# Binding a Mixed Surface on an HNH Domain Protein

A binder that covers hydrophobic side chains also tends to strip water from the polar groups beside them, and it must repay that cost with contacts of its own. The site considered here, on an HNH domain-containing protein from Helicobacter cinaedi, poses this problem: phenylalanine, leucine and methionine lie among asparagine, aspartate and lysine, on helices and adjoining loops. All structures and binding effects described below are computed predictions, not measurements.

Target sequence: MEKNQDEINNEIRDAKRRYSSLKSRIKKNGGFEFKEFYEWYKEQEKSCYYCGTTEEVLKELFPKKDEDNQQNTDKTQNVKTHKIESKKPSFTGTLHIDRLNPNLGYEPNNCVFACALCNNAKSDMINAENFKKYFGEKMSEFLTALHNDKITNIH

Starting binder: MSKEEFKKYVKNLNEDFEIAESFGPKEALEYLEFVAAMAKYSGNEELYKFVEKLIKKEEKKNQ

Folding the sequences together gives this model.
Amino acid sequence: MEKNQDEINNEIRDAKRRYSSLKSRIKKNGGFEFKEFYEWYKEQEKSCYYCGTTEEVLKELFPKKDEDNQQNTDKTQNVKTHKIESKKPSFTGTLHIDRLNPNLGYEPNNCVFACALCNNAKSDMINAENFKKYFGEKMSEFLTALHNDKITNIH
Amino acid sequence: MSKEEFKKYVKNLNEDFEIAESFGPKEALEYLEFVAAMAKYSGNEELYKFVEKLIKKEEKKNQ
Repeated sequence: MEKNQDEINNEIRDAKRRYSSLKSRIKKNGGFEFKEFYEWYKEQEKSCYYCGTTEEVLKELFPKKDEDNQQNTDKTQNVKTHKIESKKPSFTGTLHIDRLNPNLGYEPNNCVFACALCNNAKSDMINAENFKKYFGEKMSEFLTALHNDKITNIH
Repeated sequence: MSKEEFKKYVKNLNEDFEIAESFGPKEALEYLEFVAAMAKYSGNEELYKFVEKLIKKEEKKNQ
């Protein structure tokens, strides 16, 4: 049975982009090679481990203001970054890859997707397990409320 | 928390706060209250006091 090759290529391209942005931290801290990363990636839902917010919703909340005027982090496109960022948010809707235990490497049992807000709020102040347990739902409620307000107040 | 760790966290806090603020003053205040709750849970008195000052400042702006 023939699979949709465009879908497979897009999945591989997305995985390569995420792995490339992680590679220096893997080199420093240890972690998966690309093949193992790709197997892990395929098993993940594209949502924040802590608050559950999907990457799709995050991108609606934190859209790029102007693609020609922002740093383009997608290296799989032929469009070069040609503009220095000035006074704009560094936030994007793209999920970060976070380590559950920061003393271990980037390995399948130690990596999760995390939204930028959870990643920043948790930092090194609270461990991953306790942040999810005690603050994940609160962040989910906050982001859900923001998203609901945004879609109901479009005029 | 060390002086370096505090400065790093405040930088992270400012990034999130600017985003919350872009949605409105209510959202900005809600985010600060979230961080205050986390600081209290963590026993981080220095951060808690810092964020409480920001909350009071933000409340005055919204009057």

The binder is a 63-residue helical miniprotein that meets the target mainly through its first two helices. Each trial modifies the parent, meaning the best design so far, and is compared with it.

## Trial 1: Y31→A

Binder Y31, in helix 2, rests against target F142. Cutting it back to alanine is predicted to be strongly deleterious, and the parent is kept. The variant has no reliably modelled binding mode. The ring probably matters as a partner for F142, as support for neighboring binder side chains, or both.

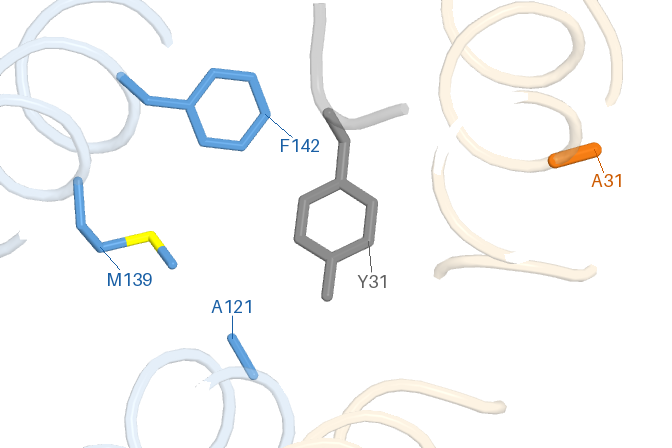
Y31→A, overlaid on the parent's pose near target A121, M139 and F142, with the old side chain gray, the new one orange and target residues blue. Dashes in these pictures mark polar contacts in a single prediction; the discussion ignores those that don't recur across predictions.

## Trial 2: V35→R

Binder V35, in helix 2, makes no consistent contact with the target. Arginine here is computed to be favorable, and the variant becomes the parent. R35 lies against target A121, while binder Y9 leaves A121 and its backbone to hydrogen bond with target D124. The gain may come from arginine's longer reach, from the new arrangement of Y9, or from both.

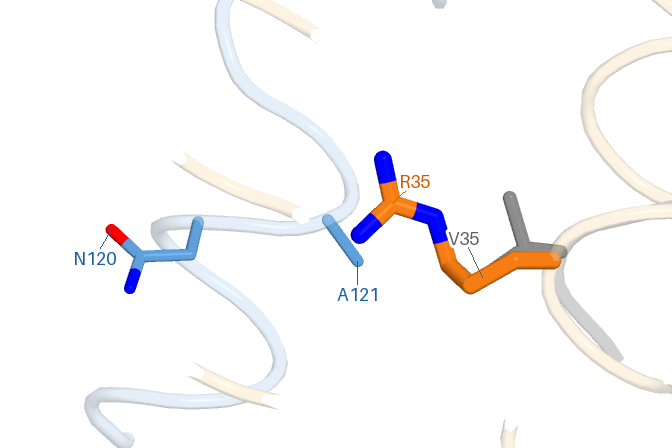
V35→R, shown with target N120 and A121.

## Trial 3: F23→Y

Binder F23, in helix 1, contacts the hydrophobic target residues L61, F62 and L146. Adding a hydroxyl is expected to reduce affinity sharply, so phenylalanine stays. Y23 hydrogen bonds to the L61 backbone but loses F62. Further away, target D124 loses its salt bridge with binder K8 and its hydrogen bond with Y9, and binder M38 leaves target M125. Satisfying the hydroxyl may shift the ring and the binder with it, at a cost the new bond does not repay.

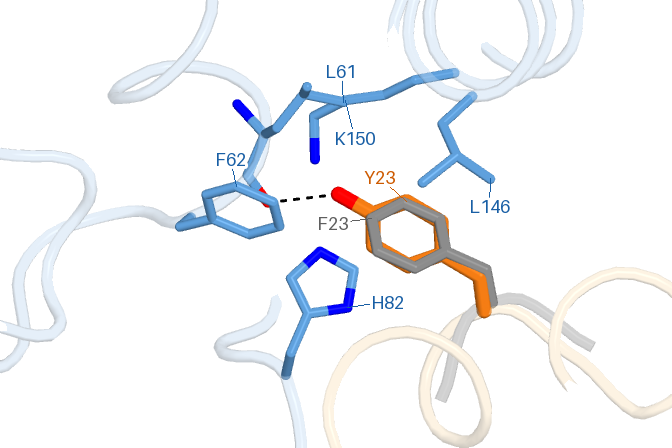
F23→Y, shown with target L61, F62, H82, L146 and K150.

## Trial 4: A20→K

Binder A20, in helix 1, only grazes target F142. With lysine in its place, the design is much less likely to bind, by the model, and is set aside. K20 finds no stable partner on the target. Binder Y31 gains target L117, but the links to D124 and the contact of M38 with M125 disappear. A long, charged side chain probably fits poorly so near this aromatic surface.

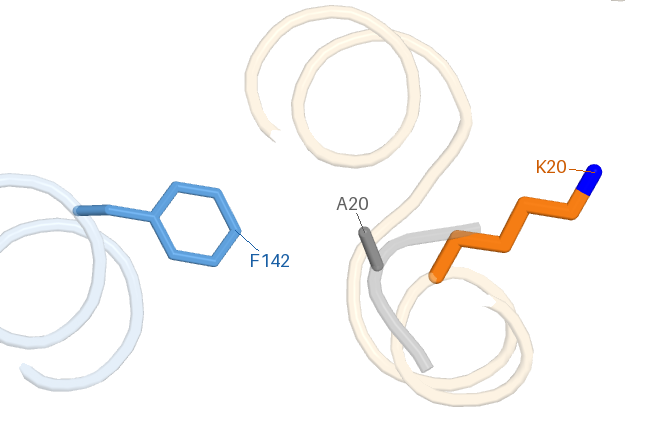
A20→K, shown with target F142.

## Trial 5: F34→H and A37→G

Both positions lie in helix 2, where binder F34 contacts target F135, K138 and M139, and A37 brushes F135. The calculation strongly disfavors the pair, and neither substitution is kept. No dependable complex emerges. Histidine brings polarity to a largely hydrophobic patch and glycine tends to weaken a helix, so either could be responsible.

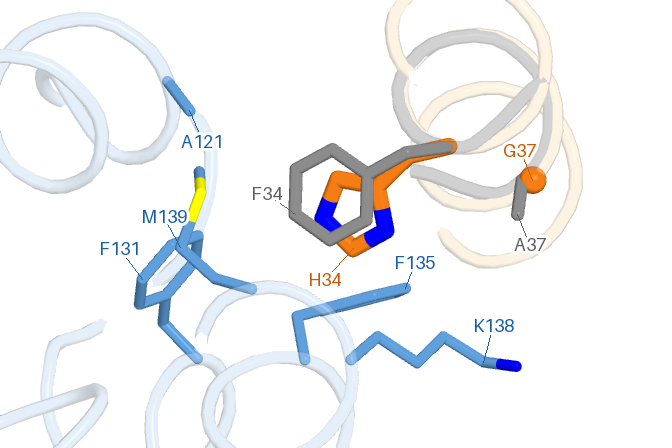
F34→H and A37→G, overlaid on the parent's pose near target A121, F131, F135, K138 and M139.

## Trial 6: E21→A

Binder E21, in helix 1, has no lasting contact with the target. Alanine is predicted to be highly deleterious, and the parent stands. A21 makes no steady contact either. Elsewhere, binder E15 gains a hydrogen bond to target S90 and Y31 gains L117, while K8 and Y9 let go of D124 and Y9 leaves S123. The contacts at position 21 do not explain the result.

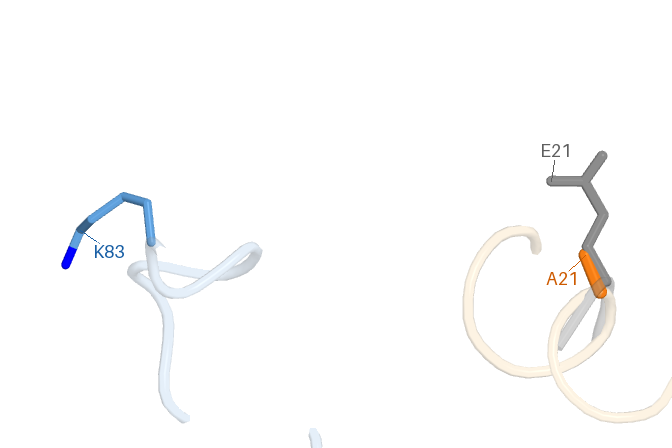
E21→A, shown with target K83.

## Trial 7: D16→H

Binder D16, in helix 1, lies against target L117 and N120 and hydrogen bonds to N120. Histidine is computed to be very unfavorable and is not retained. H16 keeps both neighbors and reaches target F91, but the hydrogen bond is gone, as is the one from binder E15 to N120. Y9 returns to the A121 backbone, and the links to D124 break. The compact carboxylate appears to suit the N120 amide better than the bulkier ring does.

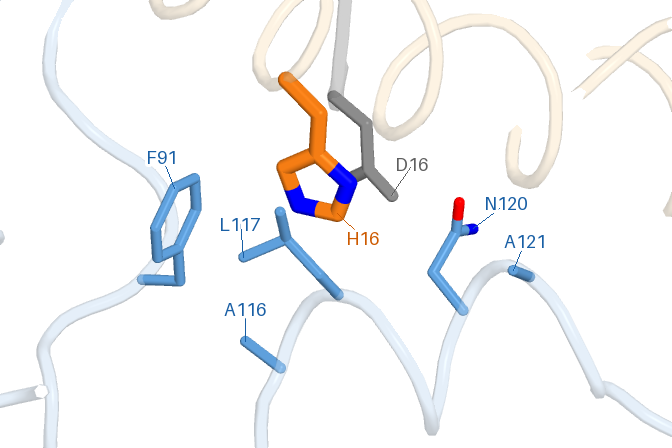
D16→H, shown with target F91, A116, L117, N120 and A121.

## Trial 8: E21→P

Proline now replaces binder E21, the helix 1 residue without a steady target partner. A large drop in affinity is expected, so glutamate remains. P21 also stays clear of the target. Binder F23 and E27 gain target F142 and Y31 gains L117, while Y9 loses S123 and D124 and E15 loses its bond to N120. Proline can distort a helix, but alanine also fares badly here, which suggests that the glutamate itself contributes, perhaps through the binder's fold or overall charge.

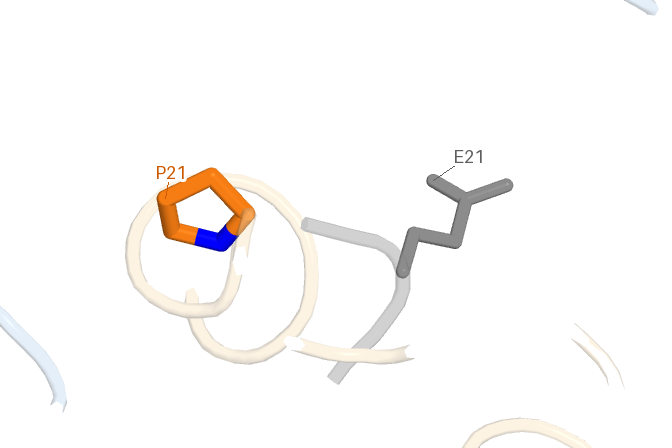
E21→P, with the parent binder overlaid on the new pose and no target residue near enough to draw.

## Trial 9: E15→D and Y41→D

Binder E15, in helix 1, hydrogen bonds to target N120. Binder Y41, in helix 2, covers target I126, Y134 and F135 and hydrogen bonds to N130. The double substitution makes binding far less likely, by the model, and is discarded. The variant cannot be placed on the target with confidence. Exchanging a ring for a charge against hydrophobic residues is a plausible cause, although the shortening at position 15 may contribute.

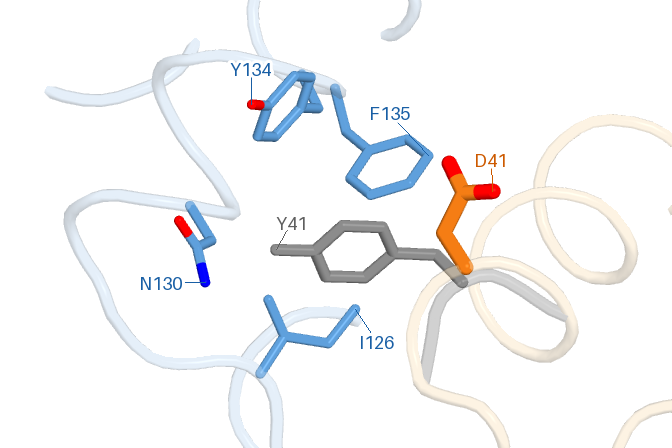
Y41→D, shown with target I126, N130, Y134 and F135.

## Trial 10: Y9→M and I19→V

In helix 1, binder Y9 contacts target S123 and M125 and hydrogen bonds to D124, while I19 sits against F62 and F91. Together the substitutions are predicted to be strongly deleterious, and the parent is unchanged. V19 keeps both aromatic partners, but M9 keeps only M125. The K8 salt bridge to D124 and the E15 bond to N120 also vanish. The pattern points toward the loss of tyrosine, though this trial cannot separate the two changes.

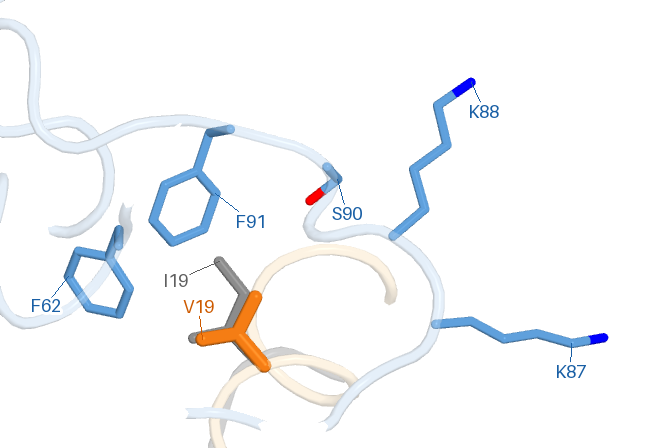
I19→V, shown with target F62, K87, K88, S90 and F91.

## Trial 11: N44→Y

Binder N44, in the loop after helix 2, makes only glancing contact with target M125. Tyrosine is expected to enhance affinity, and this variant is the new parent, carrying R35 and Y44. Y44 settles against M125, while binder M38 loses that contact and Y9 loses S123. Aromatic rings pair well with methionine's polarizable side chain, which probably explains the net gain.

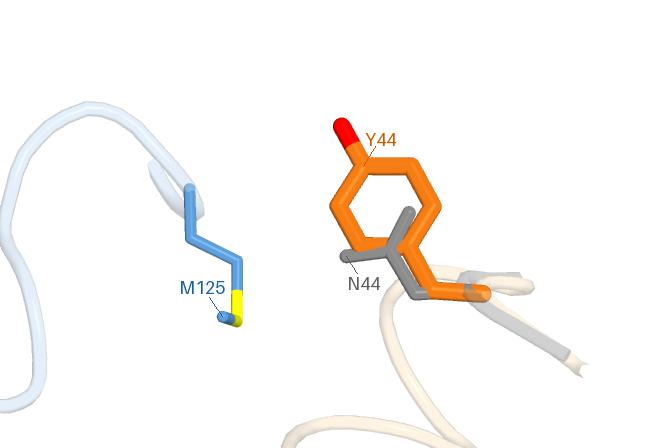
N44→Y, shown with target M125.

## Trial 12: N12→Q and E27→F

Binder N12, in helix 1, touches target N120 and hydrogen bonds to its backbone. Binder E27, in helix 2, touches L146 and sits near the like charge of target D149. The calculation favors the pair, and both substitutions join the parent. Q12 hydrogen bonds to S123 instead, and F27 spreads across F142, A145, L146 and D149. Replacing a repulsive charge with hydrophobic contact is an attractive explanation, but the longer amide at position 12 may share the credit.

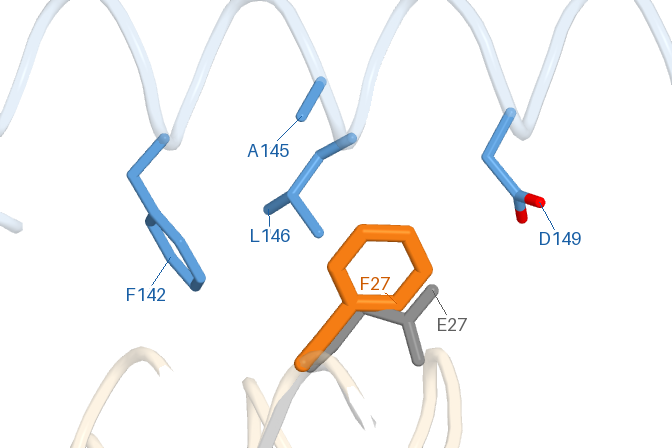
E27→F, shown with target F142, A145, L146 and D149.

## Trial 13: F34→L

In the current parent, binder F34 of helix 2 contacts target F131, F135, K138 and M139. Leucine is predicted to be neutral, so the parent keeps phenylalanine. L34 holds K138 and M139 but gives up the target's phenylalanines, while binder M38 gains M139. Hydrophobic character seems to matter more here than aromaticity, with the neighboring methionine perhaps compensating.

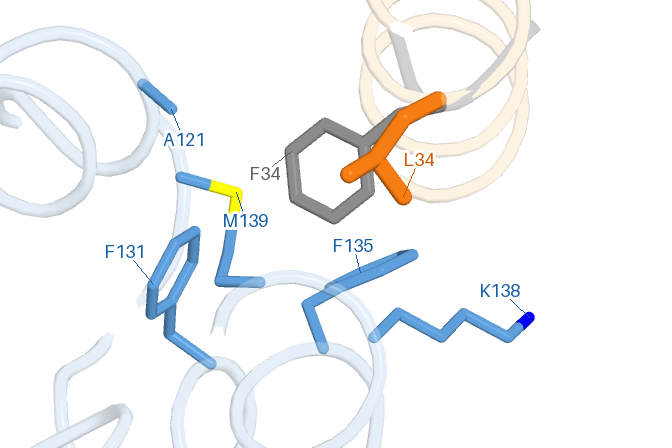
F34→L, shown with target A121, F131, F135, K138 and M139.

## Trial 14: I19→V and S42→A

Binder I19, in helix 1, contacts target F62 and F91, and S42, in helix 2, contacts M125. Computed binding is essentially unchanged, and neither substitution is adopted. V19 keeps both rings and adds target P89, while A42 still meets M125. These conservative changes appear to preserve the packing. The tolerance of valine casts further suspicion on Y9→M in trial 10, although the parents differ.

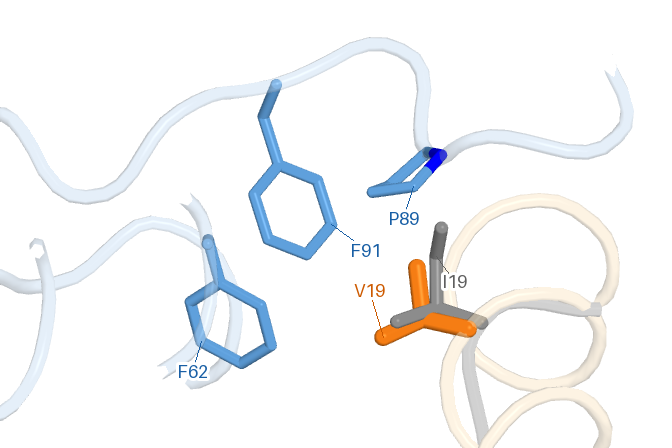
I19→V, shown with target F62, P89 and F91.

## Trial 15: L47→A

Binder L47, in helix 3, is only marginally in contact with target M125. Alanine is computed to be unfavorable, so leucine is retained. A47 no longer reaches the target, and helix 1 loses the bonds from K8 and Y9 to D124 and from Q12 to S123. Leucine may act indirectly, bracing the binder so that these polar groups line up.

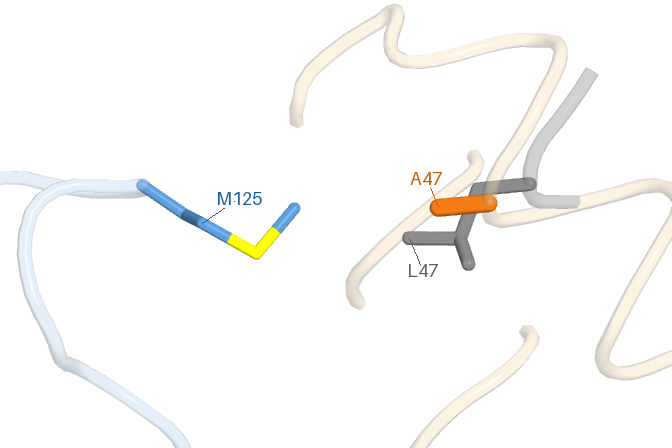
L47→A, shown with target M125.

## Trial 16: M38→V and Y41→F

In helix 2, binder M38 reaches target A121, M125, I126, F131 and F135. Binder Y41 covers I126, Y134 and F135 and hydrogen bonds to N130. The variant is about as likely to bind as the parent, by the model, and does not replace it. V38 retains only F135, while F41 keeps the ring contacts and touches N130 without a hydrogen bond. Neither methionine's reach nor the hydroxyl seems essential, although opposing effects could be cancelling.

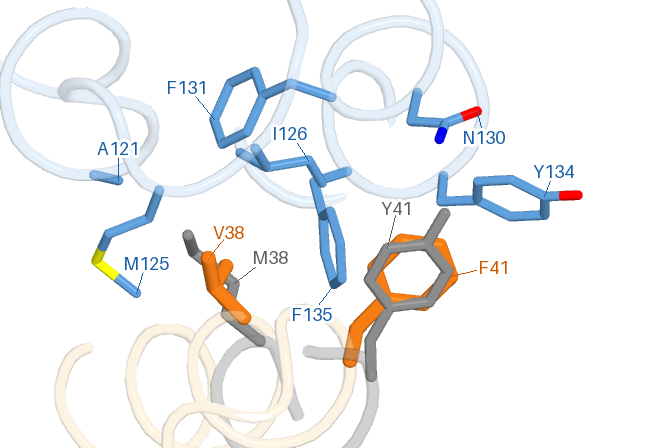
Y41→F and M38→V, shown with target A121, M125, I126, N130, F131, Y134 and F135.

## The resulting design

The best design is the one from trial 12, carrying N12→Q, E27→F, V35→R and N44→Y. It is predicted to bind far better than the starting binder, and its interface is modelled with confidence.

Final binder: MSKEEFKKYVKQLNEDFEIAESFGPKFALEYLEFRAAMAKYSGYEELYKFVEKLIKKEEKKNQ

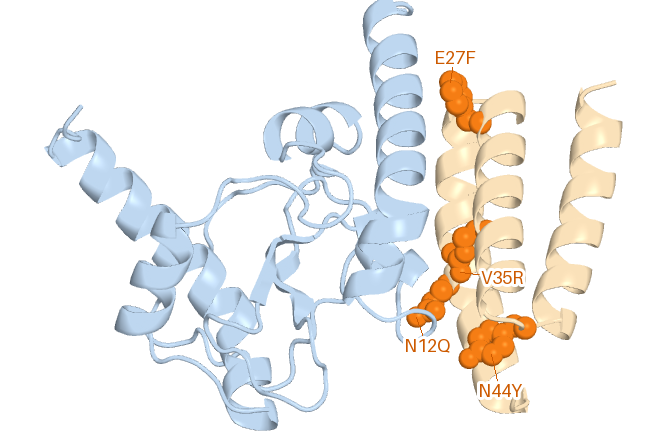
The whole final complex, with the target pale blue, the binder pale orange and the side chains that differ from the start as orange spheres.

## What the target asks of a binder

The predictions favor hydrophobic side chains along most of the site. Binder F23 suits target L61, F62 and L146, while Y31 and F27 cover the F142 region, though F27 is tested only alongside Q12. Position 19 accepts isoleucine or valine against target F62 and F91, and position 34 accepts phenylalanine or leucine near M139. Position 41 appears to need a ring over target I126, Y134 and F135, with the hydroxyl dispensable when paired with V38. At the margins, the calculation favors R35 against target A121 and Y44 against M125.

The polar part of the site is best served, in the models, by binder D16 at target N120, Q12 at S123, and K8 and Y9 at D124. The D124 links are lost in many of the disfavored variants, even when the substitution lies far away.

The predictions argue against a hydroxyl at binder position 23, lysine at 20, histidine at 16 and alanine at 31. Less directly, they caution against polar or charged replacements at 34 and 41 and an acid facing target D149. They also favor keeping binder E21 and L47, which appear to matter despite making little or no contact with the target.